# Shaping a minibinder for a RimJ/RimL family acetyltransferase

We start with a 63-residue minibinder that rests its second and third helices against the target, a RimJ/RimL family protein N-acetyltransferase from Synergistales. Every structure here is predicted, and every outcome is computed from those structures rather than measured.

The target: MAENRHGLRIAENTPLDTAVLERMIADPEDLYLVWPLAEFPFSHEQWRCELDPATGARSFLVYGEEECPVGHGALAPVRGDRDSVMVRFLYITPELRSRGAGRESLSLLERCAKETMGARRLVLKVRTYNERAMNCYGKFGFREYSREDTLVMMEKEIL

The starting design: MDDFDFEEFLRVTTPEEFHRAYREYLRYLRRNGLYETVSPEDFEAIRELYRRLMGDEEISFID

Predicted starting complex, target first:
């Protein structure tokens, strides 16, 4: 019997483990959708630089019932805007997609951003042709506030 | 063995064309076991095309 709720939790990926990201985001198309300029094969140096905690970036692994993670998300400060935290590199494994796992993961990340980073707002960028992500973000409560061609900037106030 | 016209891919002119063609390229590489054979020069050409059509991605995306 399938369950619609997954009971997910997040754990900060510290010290940063890029090997787990490589194993989880193995599909080249998924890697591209997560980060269009990501090198392939997966470049550990590129990801270490981009998620370097010295920049304030924080990597989180998403877990369900199994020991292996089922997703990832990152939180980063926004230069010049102390109230905002950016969500980056959101990923859910194919097995859990379109079943609310993305929204559940966003809820966990939002709570973390509020409680540990003082965030009053989440922001993100998404391409219009990433229909799964667009739908997920909209249902979670993100609203578009700017657009540049196919790149949409979205925000959600954290109450 | 199917073929992919890499030079034609590099001539796309819109973000939507890039998105479609690049996914086809990645599927082609996977189907043919070529994913790990892409040269740094080919990847840099793809990255430069992406930047021209889509812009750079930086941590300050809302500036």
């Amino acid at each position: 019997m399938a369950e619609n709720r997954h009971g997910l939790r997040i754990a900060e990926n510290t010290p940063l483990d890029t090997a787990v990201l490589e194993r989880m985001i193995a599909d080249p198309e998924d890697l591209y959708l997560v980060w269009p300029l990501a090198e392939f094969p997966f470049s550990h140096e590129q990801w270490r630089c981009e998620l370097d905690p010295a920049t304030g970036a924080r990597s989180f692994l998403v877990y369900g019932e199994e020991e292996c993670p089922v997703g990832h998300g990152a939180l980063a400060p926004v230069r010049g805007d102390r109230d905002s935290v950016m969500v980056r590199f959101l990923y859910i494994t194919p097995e859990l997609r379109s079943r609310g796992a993305g929204r559940e993961s966003l809820s966990l990340l939002e709570r973390c951003a509020k409680e540990t980073m003082g965030a009053r707002r989440l922001v993100l960028k998404v391409r219009t042709y990433n229909e799964r992500a667009m739908n997920c973000y909209g249902k979670f409560g993100f609203r578009e506030y700017s657009r540049e061609d196919t790149l949409v900037m979205m925000e959600k106030e954290i109450l | 063995m199917d073929d992919f016209d890499f030079e034609e891919f590099l001539r796309v002119t819109t973000p939507e064309e890039f998105h479609r063609a690049y996914r086809e390229y990645l599927r082609y590489l996977r189907r043919n076991g070529l994913y790990e054979t892409v040269s740094p020069e080919d990847f840099e050409a793809i990255r430069e095309l992406y930047r021209r059509l889509m812009g750079d991605e930086e941590i300050s995306f809302i500036d």

On helix 2, the binder's H19, Y22 and L26 gather around target Y32, while its R23, R27 and R30 form salt bridges with an acidic patch, target D27 and E29. The following loop lies against target F40. Helix 3 then brings binder F43, R47 and Y50 along the target loop from P36 to F40, and binder M54 reaches target R127.

Each design adds mutations to the best one so far, which we call the parent.

## 1. Position 62

We change I to R at position 62, and the design scores level with the parent. In the binder's tail, isoleucine rests on target V78, whereas arginine only grazes target R79, and the pose shifts. That hydrophobic contact seems to count for little here. We keep the starting design.

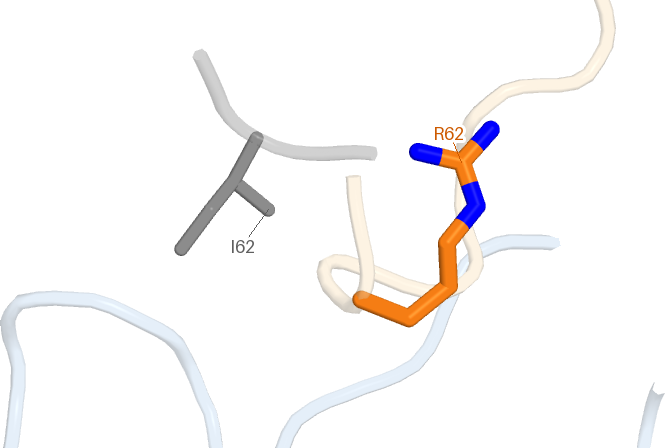
I to R at position 62, with the old binder laid onto the new pose, the old side chain gray and the new one orange; target residues, otherwise blue, are too distant to be drawn. Here and below, any dashes link polar atoms that lie close in one sampled model; the description keeps to bonds found in a majority of the models.

## 2. Positions 22 and 61

Y to S at position 22, together with F to M at position 61, gives a large predicted loss. Binder Y22 lies against target Y32 and F40, while F61 in the tail has no regular partner. The variant cannot be placed reliably, plausibly because serine is too small and polar to cover those rings, although the mutations are not separated. Neither is kept.

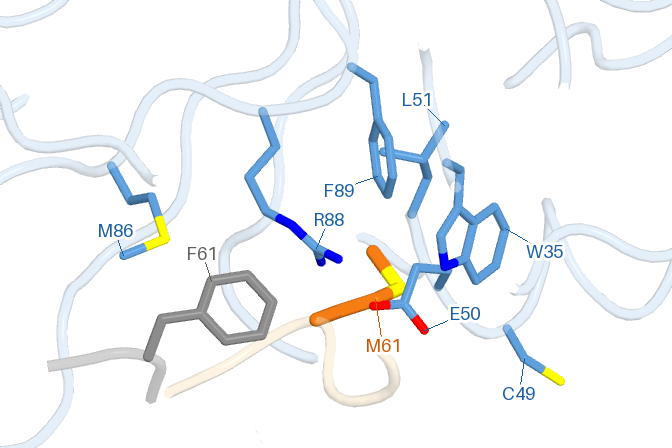
F to M at position 61, laid onto the parent's pose, near target W35, R88 and F89.

## 3. Position 54

With M to Y at position 54, the design scores below the parent. This helix 3 methionine leans on target R127, with a backbone hydrogen bond between the residues. Tyrosine leaves the binding arrangement uncertain, perhaps because a rigid ring cannot adapt as a flexible chain does. Methionine stays.

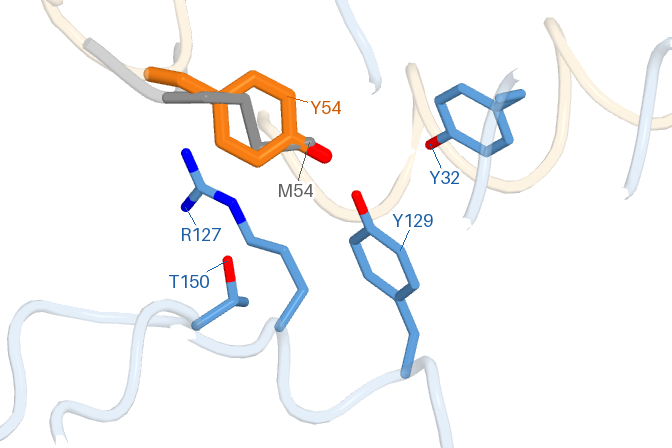
M to Y at position 54, with target Y32, R127, Y129 and T150.

## 4. Positions 19 and 36

Next come H to R at position 19 and E to V at position 36, which score far below the parent. Binder H19 hydrogen-bonds to target Y32 and sits against both it and Y129; binder E36, in the loop, touches target P41. No dependable pose emerges afterward. Arginine may fit poorly between the tyrosines, but either mutation could be responsible, and we drop both.

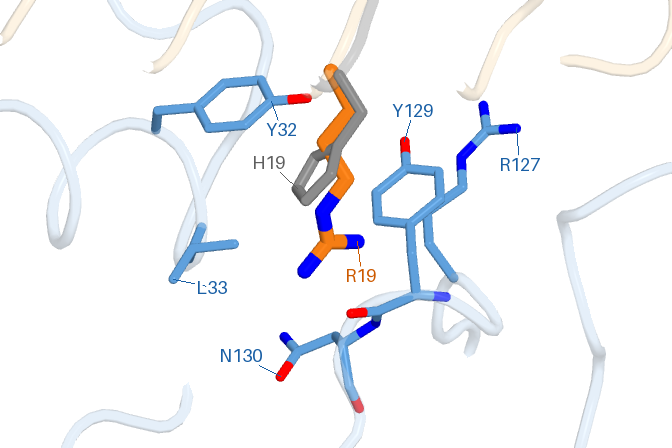
H to R at position 19, laid onto the parent's pose, near target Y32 and Y129.

## 5. Positions 22 and 63

Y to M at position 22 and D to L at position 63 bring a large predicted gain. Methionine keeps the contacts with target Y32 and F40, and may mould to their rings better than tyrosine. At the binder's tip, aspartate brushes target R79, while leucine finds no consistent partner. Elsewhere, binder P15 now meets target T150, and binder E57 meets target L151. We cannot divide the credit, and both mutations enter the new parent.

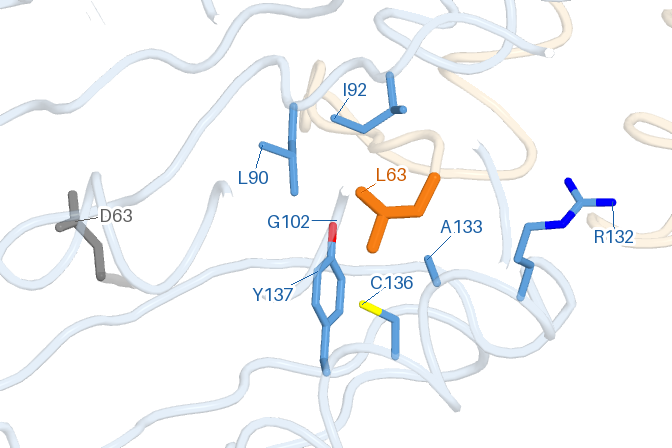
D to L at position 63, the old binder laid onto the new pose, with target L90, G102 and Y137.

## 6. Positions 35 and 50

Now take Y to G at position 35 with Y to L at position 50: a predicted loss. The binder's loop tyrosine covers target P28, F40 and P41, but glycine scarcely reaches F40. On helix 3, leucine preserves the contacts with target P36 and L37. The pose moves, and binder M22 and L26 come off target F40. Glycine is the likelier cause, though we discard both.

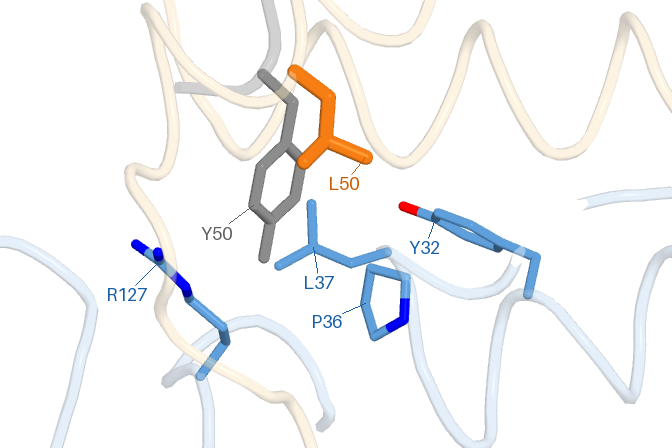
Y to L at position 50, with target Y32, P36, L37 and R127.

## 7. Positions 19 and 30

Combining H to K at position 19 with R to N at position 30 puts the design far below the parent. We give up the histidine that hydrogen-bonds to target Y32 and the arginine that pairs with target D27, and the binder has no convincing placement. Both long, basic replacements for H19 accompany large losses, suggesting that its compact ring matters, though neither is tested alone. The parent stands.

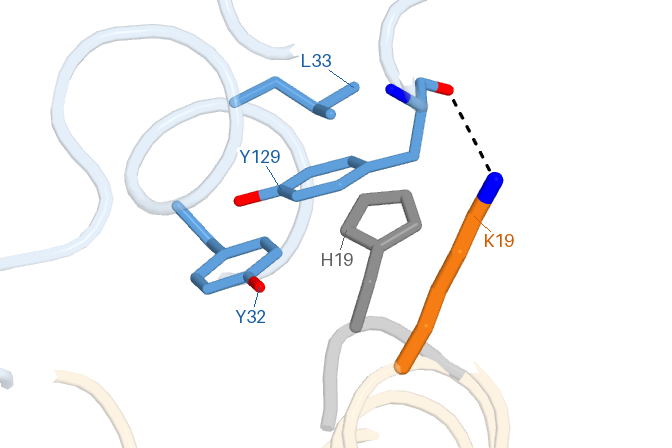
H to K at position 19, beside target Y32, L33 and Y129.

## 8. Positions 18 and 43

For F to W at position 18 plus F to I at position 43, we see a predicted loss. Tryptophan on helix 2 still touches target Y32. Isoleucine on helix 3 keeps target F40 but loses E39, and binder L26 parts from target E29 and F40. Changing bulk on both helices may disturb their seating. Neither mutation goes forward.

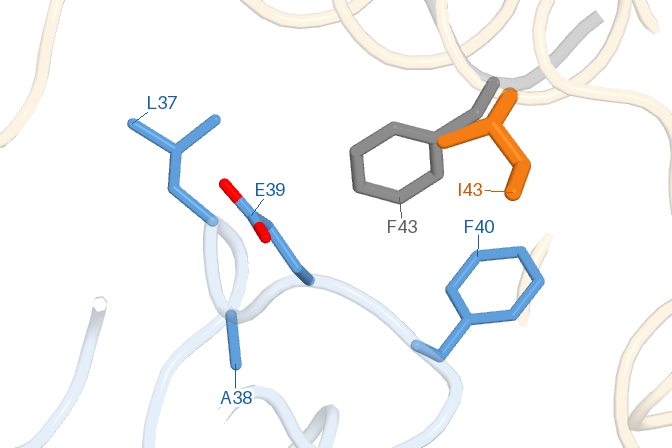
F to I at position 43, with target L37, A38, E39 and F40.

## 9. Position 22

M to K at position 22 scores far below the parent. Methionine lies against target Y32 and F40; with lysine, the complex has no trustworthy pose. Both side chains are long and flexible, so the likely problem is burying a charge in an aromatic patch. We retain methionine.

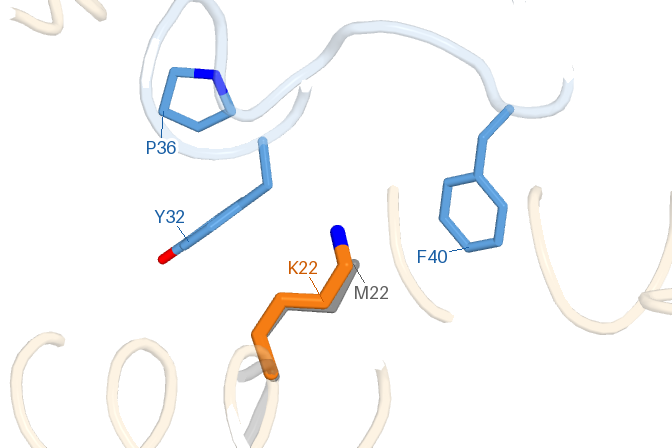
M to K at position 22, among target Y32, P36 and F40.

## 10. Positions 27 and 62

R to Y at position 27, paired with I to F at position 62, yields a predicted loss. Binder R27 forms a salt bridge with target E29, whereas tyrosine makes no lasting contact, and neighbouring binder L26 loses E29 too. Position 62 has no stable partner before or after. That points toward the missing charge, and we keep the parent.

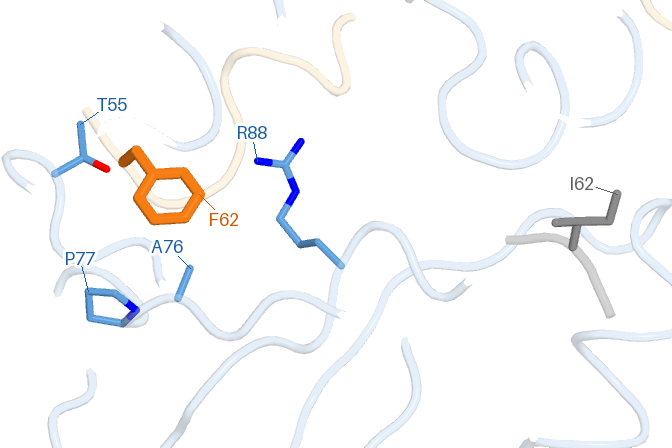
I to F at position 62, the old binder laid onto the new pose, with target T55, A76, P77 and R88.

## 11. Position 27

On its own, R to P at position 27 scores below the parent. Proline still touches target E29 but cannot form the salt bridge. It also lacks the backbone hydrogen a helix uses, which may explain why binder M22 leaves target F40 and binder R23 leaves target Y32. Charge and helix shape could both contribute, and arginine stays.

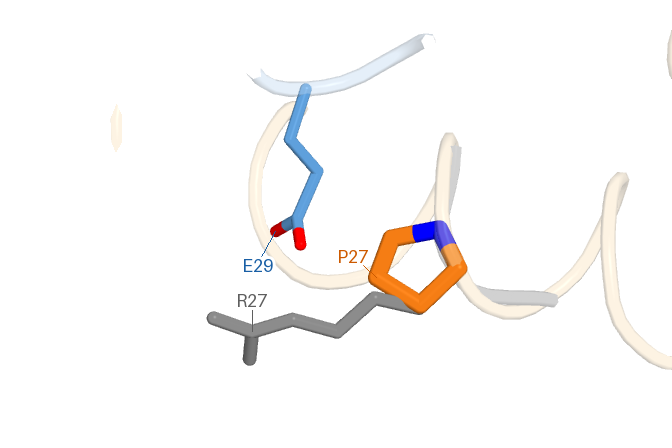
R to P at position 27, next to target E29.

## 12. Position 47

Changing R to F at position 47 leaves the prediction essentially unchanged. Both residues reach from helix 3 to target L37, and phenylalanine adds target E39. Other contacts trade places: binder E16 gains target Y129, for example, while binder M54 loses it. This position seems not to require a charge, but we have no gain to carry forward.

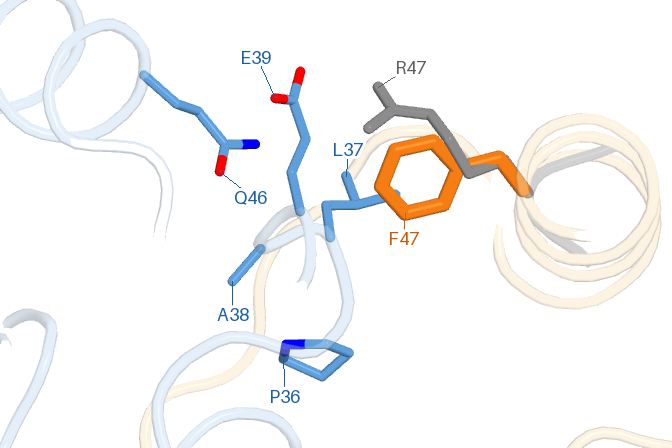
R to F at position 47, with target P36, L37 and E39.

## 13. Positions 27 and 61

Here we have R to M at position 27 and F to I at position 61, and the result is a predicted loss. Methionine has much of arginine's length but no charge, and only skims target E29. In the tail, isoleucine trades phenylalanine's contact with target R88 for glancing ones around target L33, V34 and K125, while binder E57 loses target L151. Either change could hurt, and both are set aside.

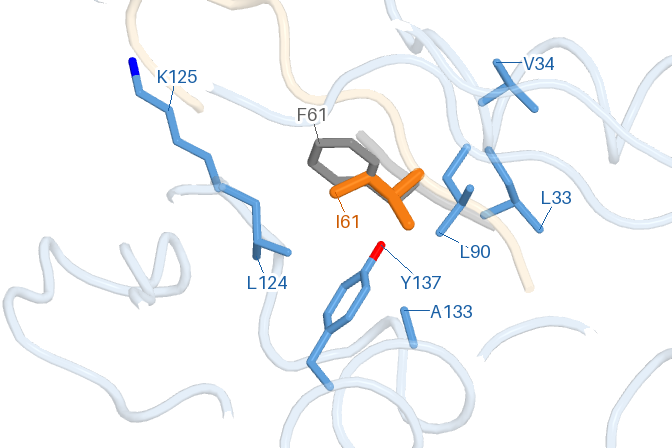
F to I at position 61, near target L33, V34, L90 and K125.

## 14. Positions 54 and 63

The design with M to Y at position 54 and L to W at position 63 scores below the parent. Unlike leucine, tryptophan settles against target A101, G102, R132, A133 and C136. Tyrosine, however, keeps target R127 and Y129 as neighbours while losing the backbone hydrogen bond to R127. Since it also scores lower alone in design 3, tyrosine is the likelier cause. We keep neither.

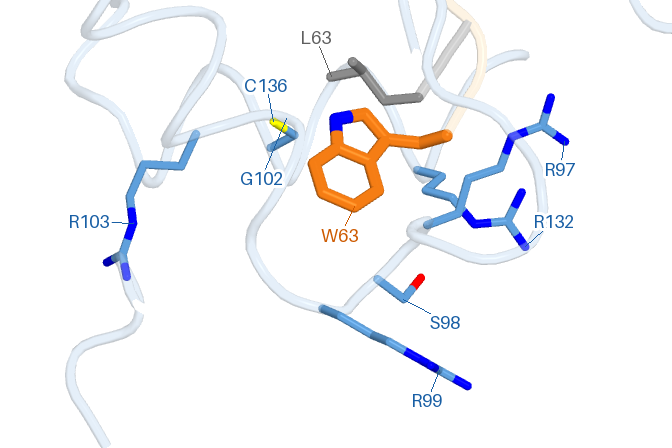
L to W at position 63, with target G102, R132 and C136.

## 15. Positions 59 and 61

I to P at position 59 and F to G at position 61 produce a predicted gain. In the tail, position 59 moves from target R88 and K125 to P36 and R127. Glycine gives up the ring's contact with target R88 and makes only faint ones. Binder Y50 gains a hydrogen bond to target R127, and binder E57 gains a backbone one. Proline's rigidity and glycine's freedom may together help the tail follow the surface. This pair joins the parent.

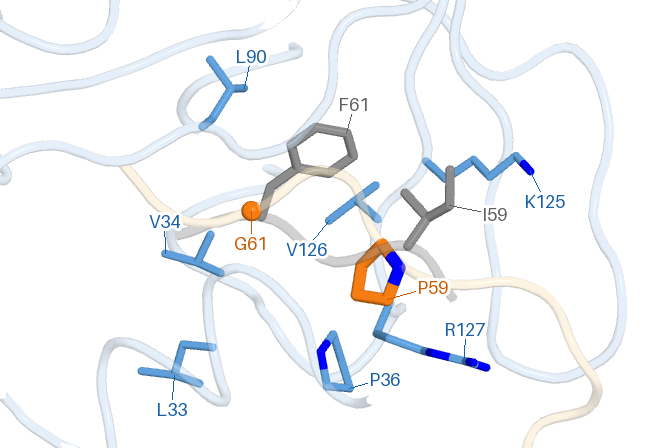
I to P at position 59 and F to G at position 61, with target P36, L90, K125 and R127.

## 16. Position 43

With F to Q at position 43, the design scores above the parent. Phenylalanine on helix 3 lies against target E39 and F40. Glutamine stays against F40 and hydrogen-bonds to its backbone. Satisfying a polar group on this target loop probably outweighs the lost packing, including that of binder L26 on F40. We carry glutamine forward.

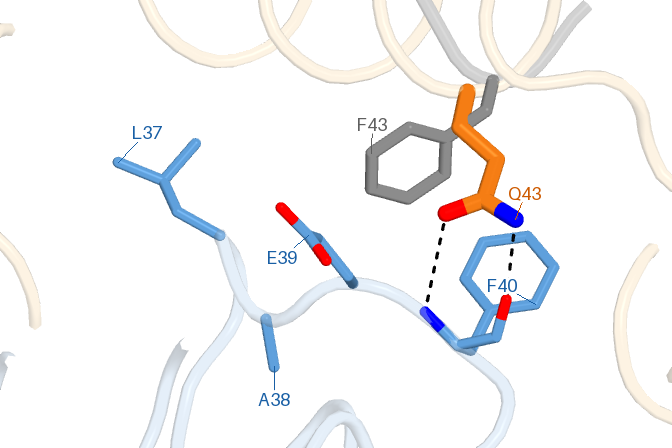
F to Q at position 43, beside target L37, A38, E39 and F40.

## 17. Positions 27 and 43

R to H at position 27 and Q to N at position 43 lead to a predicted loss. Asparagine preserves the hydrogen bond to the backbone of target F40. Histidine, shorter than arginine and mostly neutral, loses the salt bridge and hardly reaches target E29. Binder M54 also loses its backbone hydrogen bond to target R127. The earlier designs make position 27 the stronger suspect, and the parent remains.

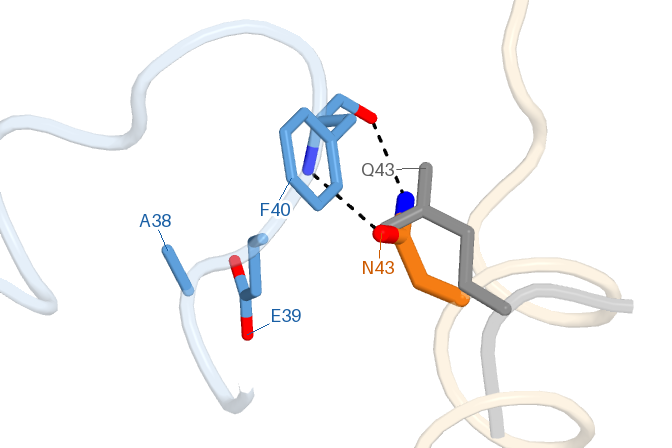
Q to N at position 43, with target A38, E39 and F40.

## 18. Position 16

E to H at position 16 scores below the parent. Both residues, early in helix 2, touch target Y129, so the local contacts do not explain the result. Farther away, binder R30 loses its salt bridge with target E29 and binder E57 its backbone hydrogen bond to target R127, which may contribute. Glutamate stays.

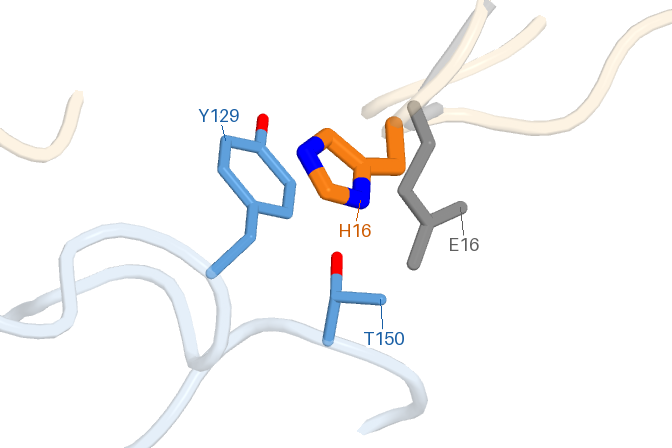
E to H at position 16, near target Y129 and T150.

## The resulting binder

The best overall is design 16, which scores far above the start and has a confidently predicted interface. It carries Y to M at position 22, F to Q at position 43, I to P at position 59, F to G at position 61 and D to L at position 63.

Its sequence: MDDFDFEEFLRVTTPEEFHRAMREYLRYLRRNGLYETVSPEDQEAIRELYRRLMGDEEPSGIL

The tail now lies along the target. Binder E57 and E58 form salt bridges with target K125 and R88, respectively. Binder S60 and I62 make backbone-to-backbone hydrogen bonds along target F89 to Y91, and binder L63 nestles among target L90, G102, L106 and Y137.

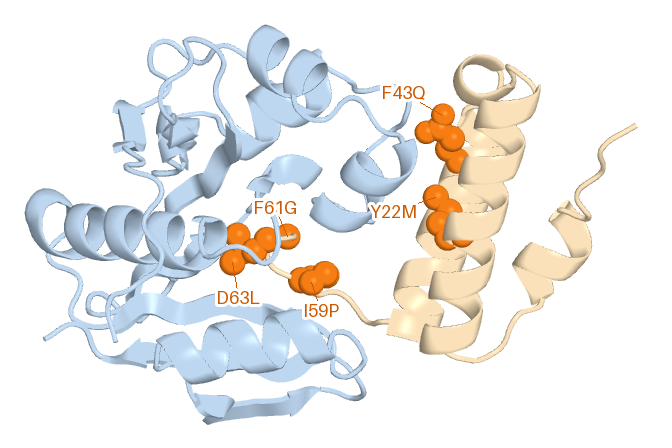
The final complex, with the target pale blue, the binder pale orange and side chains that differ from the start as orange spheres.

## What this target wants

On helix 2, the predictions favor histidine at position 19 and hydrophobic side chains at 22 and 26, all around target Y32. They also favor arginines at 23, 27 and 30, facing the acidic patch at target D27 and E29. Every design replacing R27 scores lower, although only proline is tested alone.

Along the target's loop, they favor keeping binder Y35 over P28 and F40, and placing glutamine at 43 to reach the backbone of F40. Binder position 47 is more forgiving. Around target R127, the preferred arrangement combines binder Y50 and M54 with a tail carrying proline at 59, glycine at 61 and a hydrophobic tip.

The predictions argue against a charge at binder position 22, proline at 27, tyrosine at 54 and histidine at 16, and more tentatively against serine at 22, long basic residues at 19 and glycine at 35. What they reward is nonpolar cover for the target's aromatic rings, positive charge for its acidic patch and hydrogen-bond partners for its exposed backbone.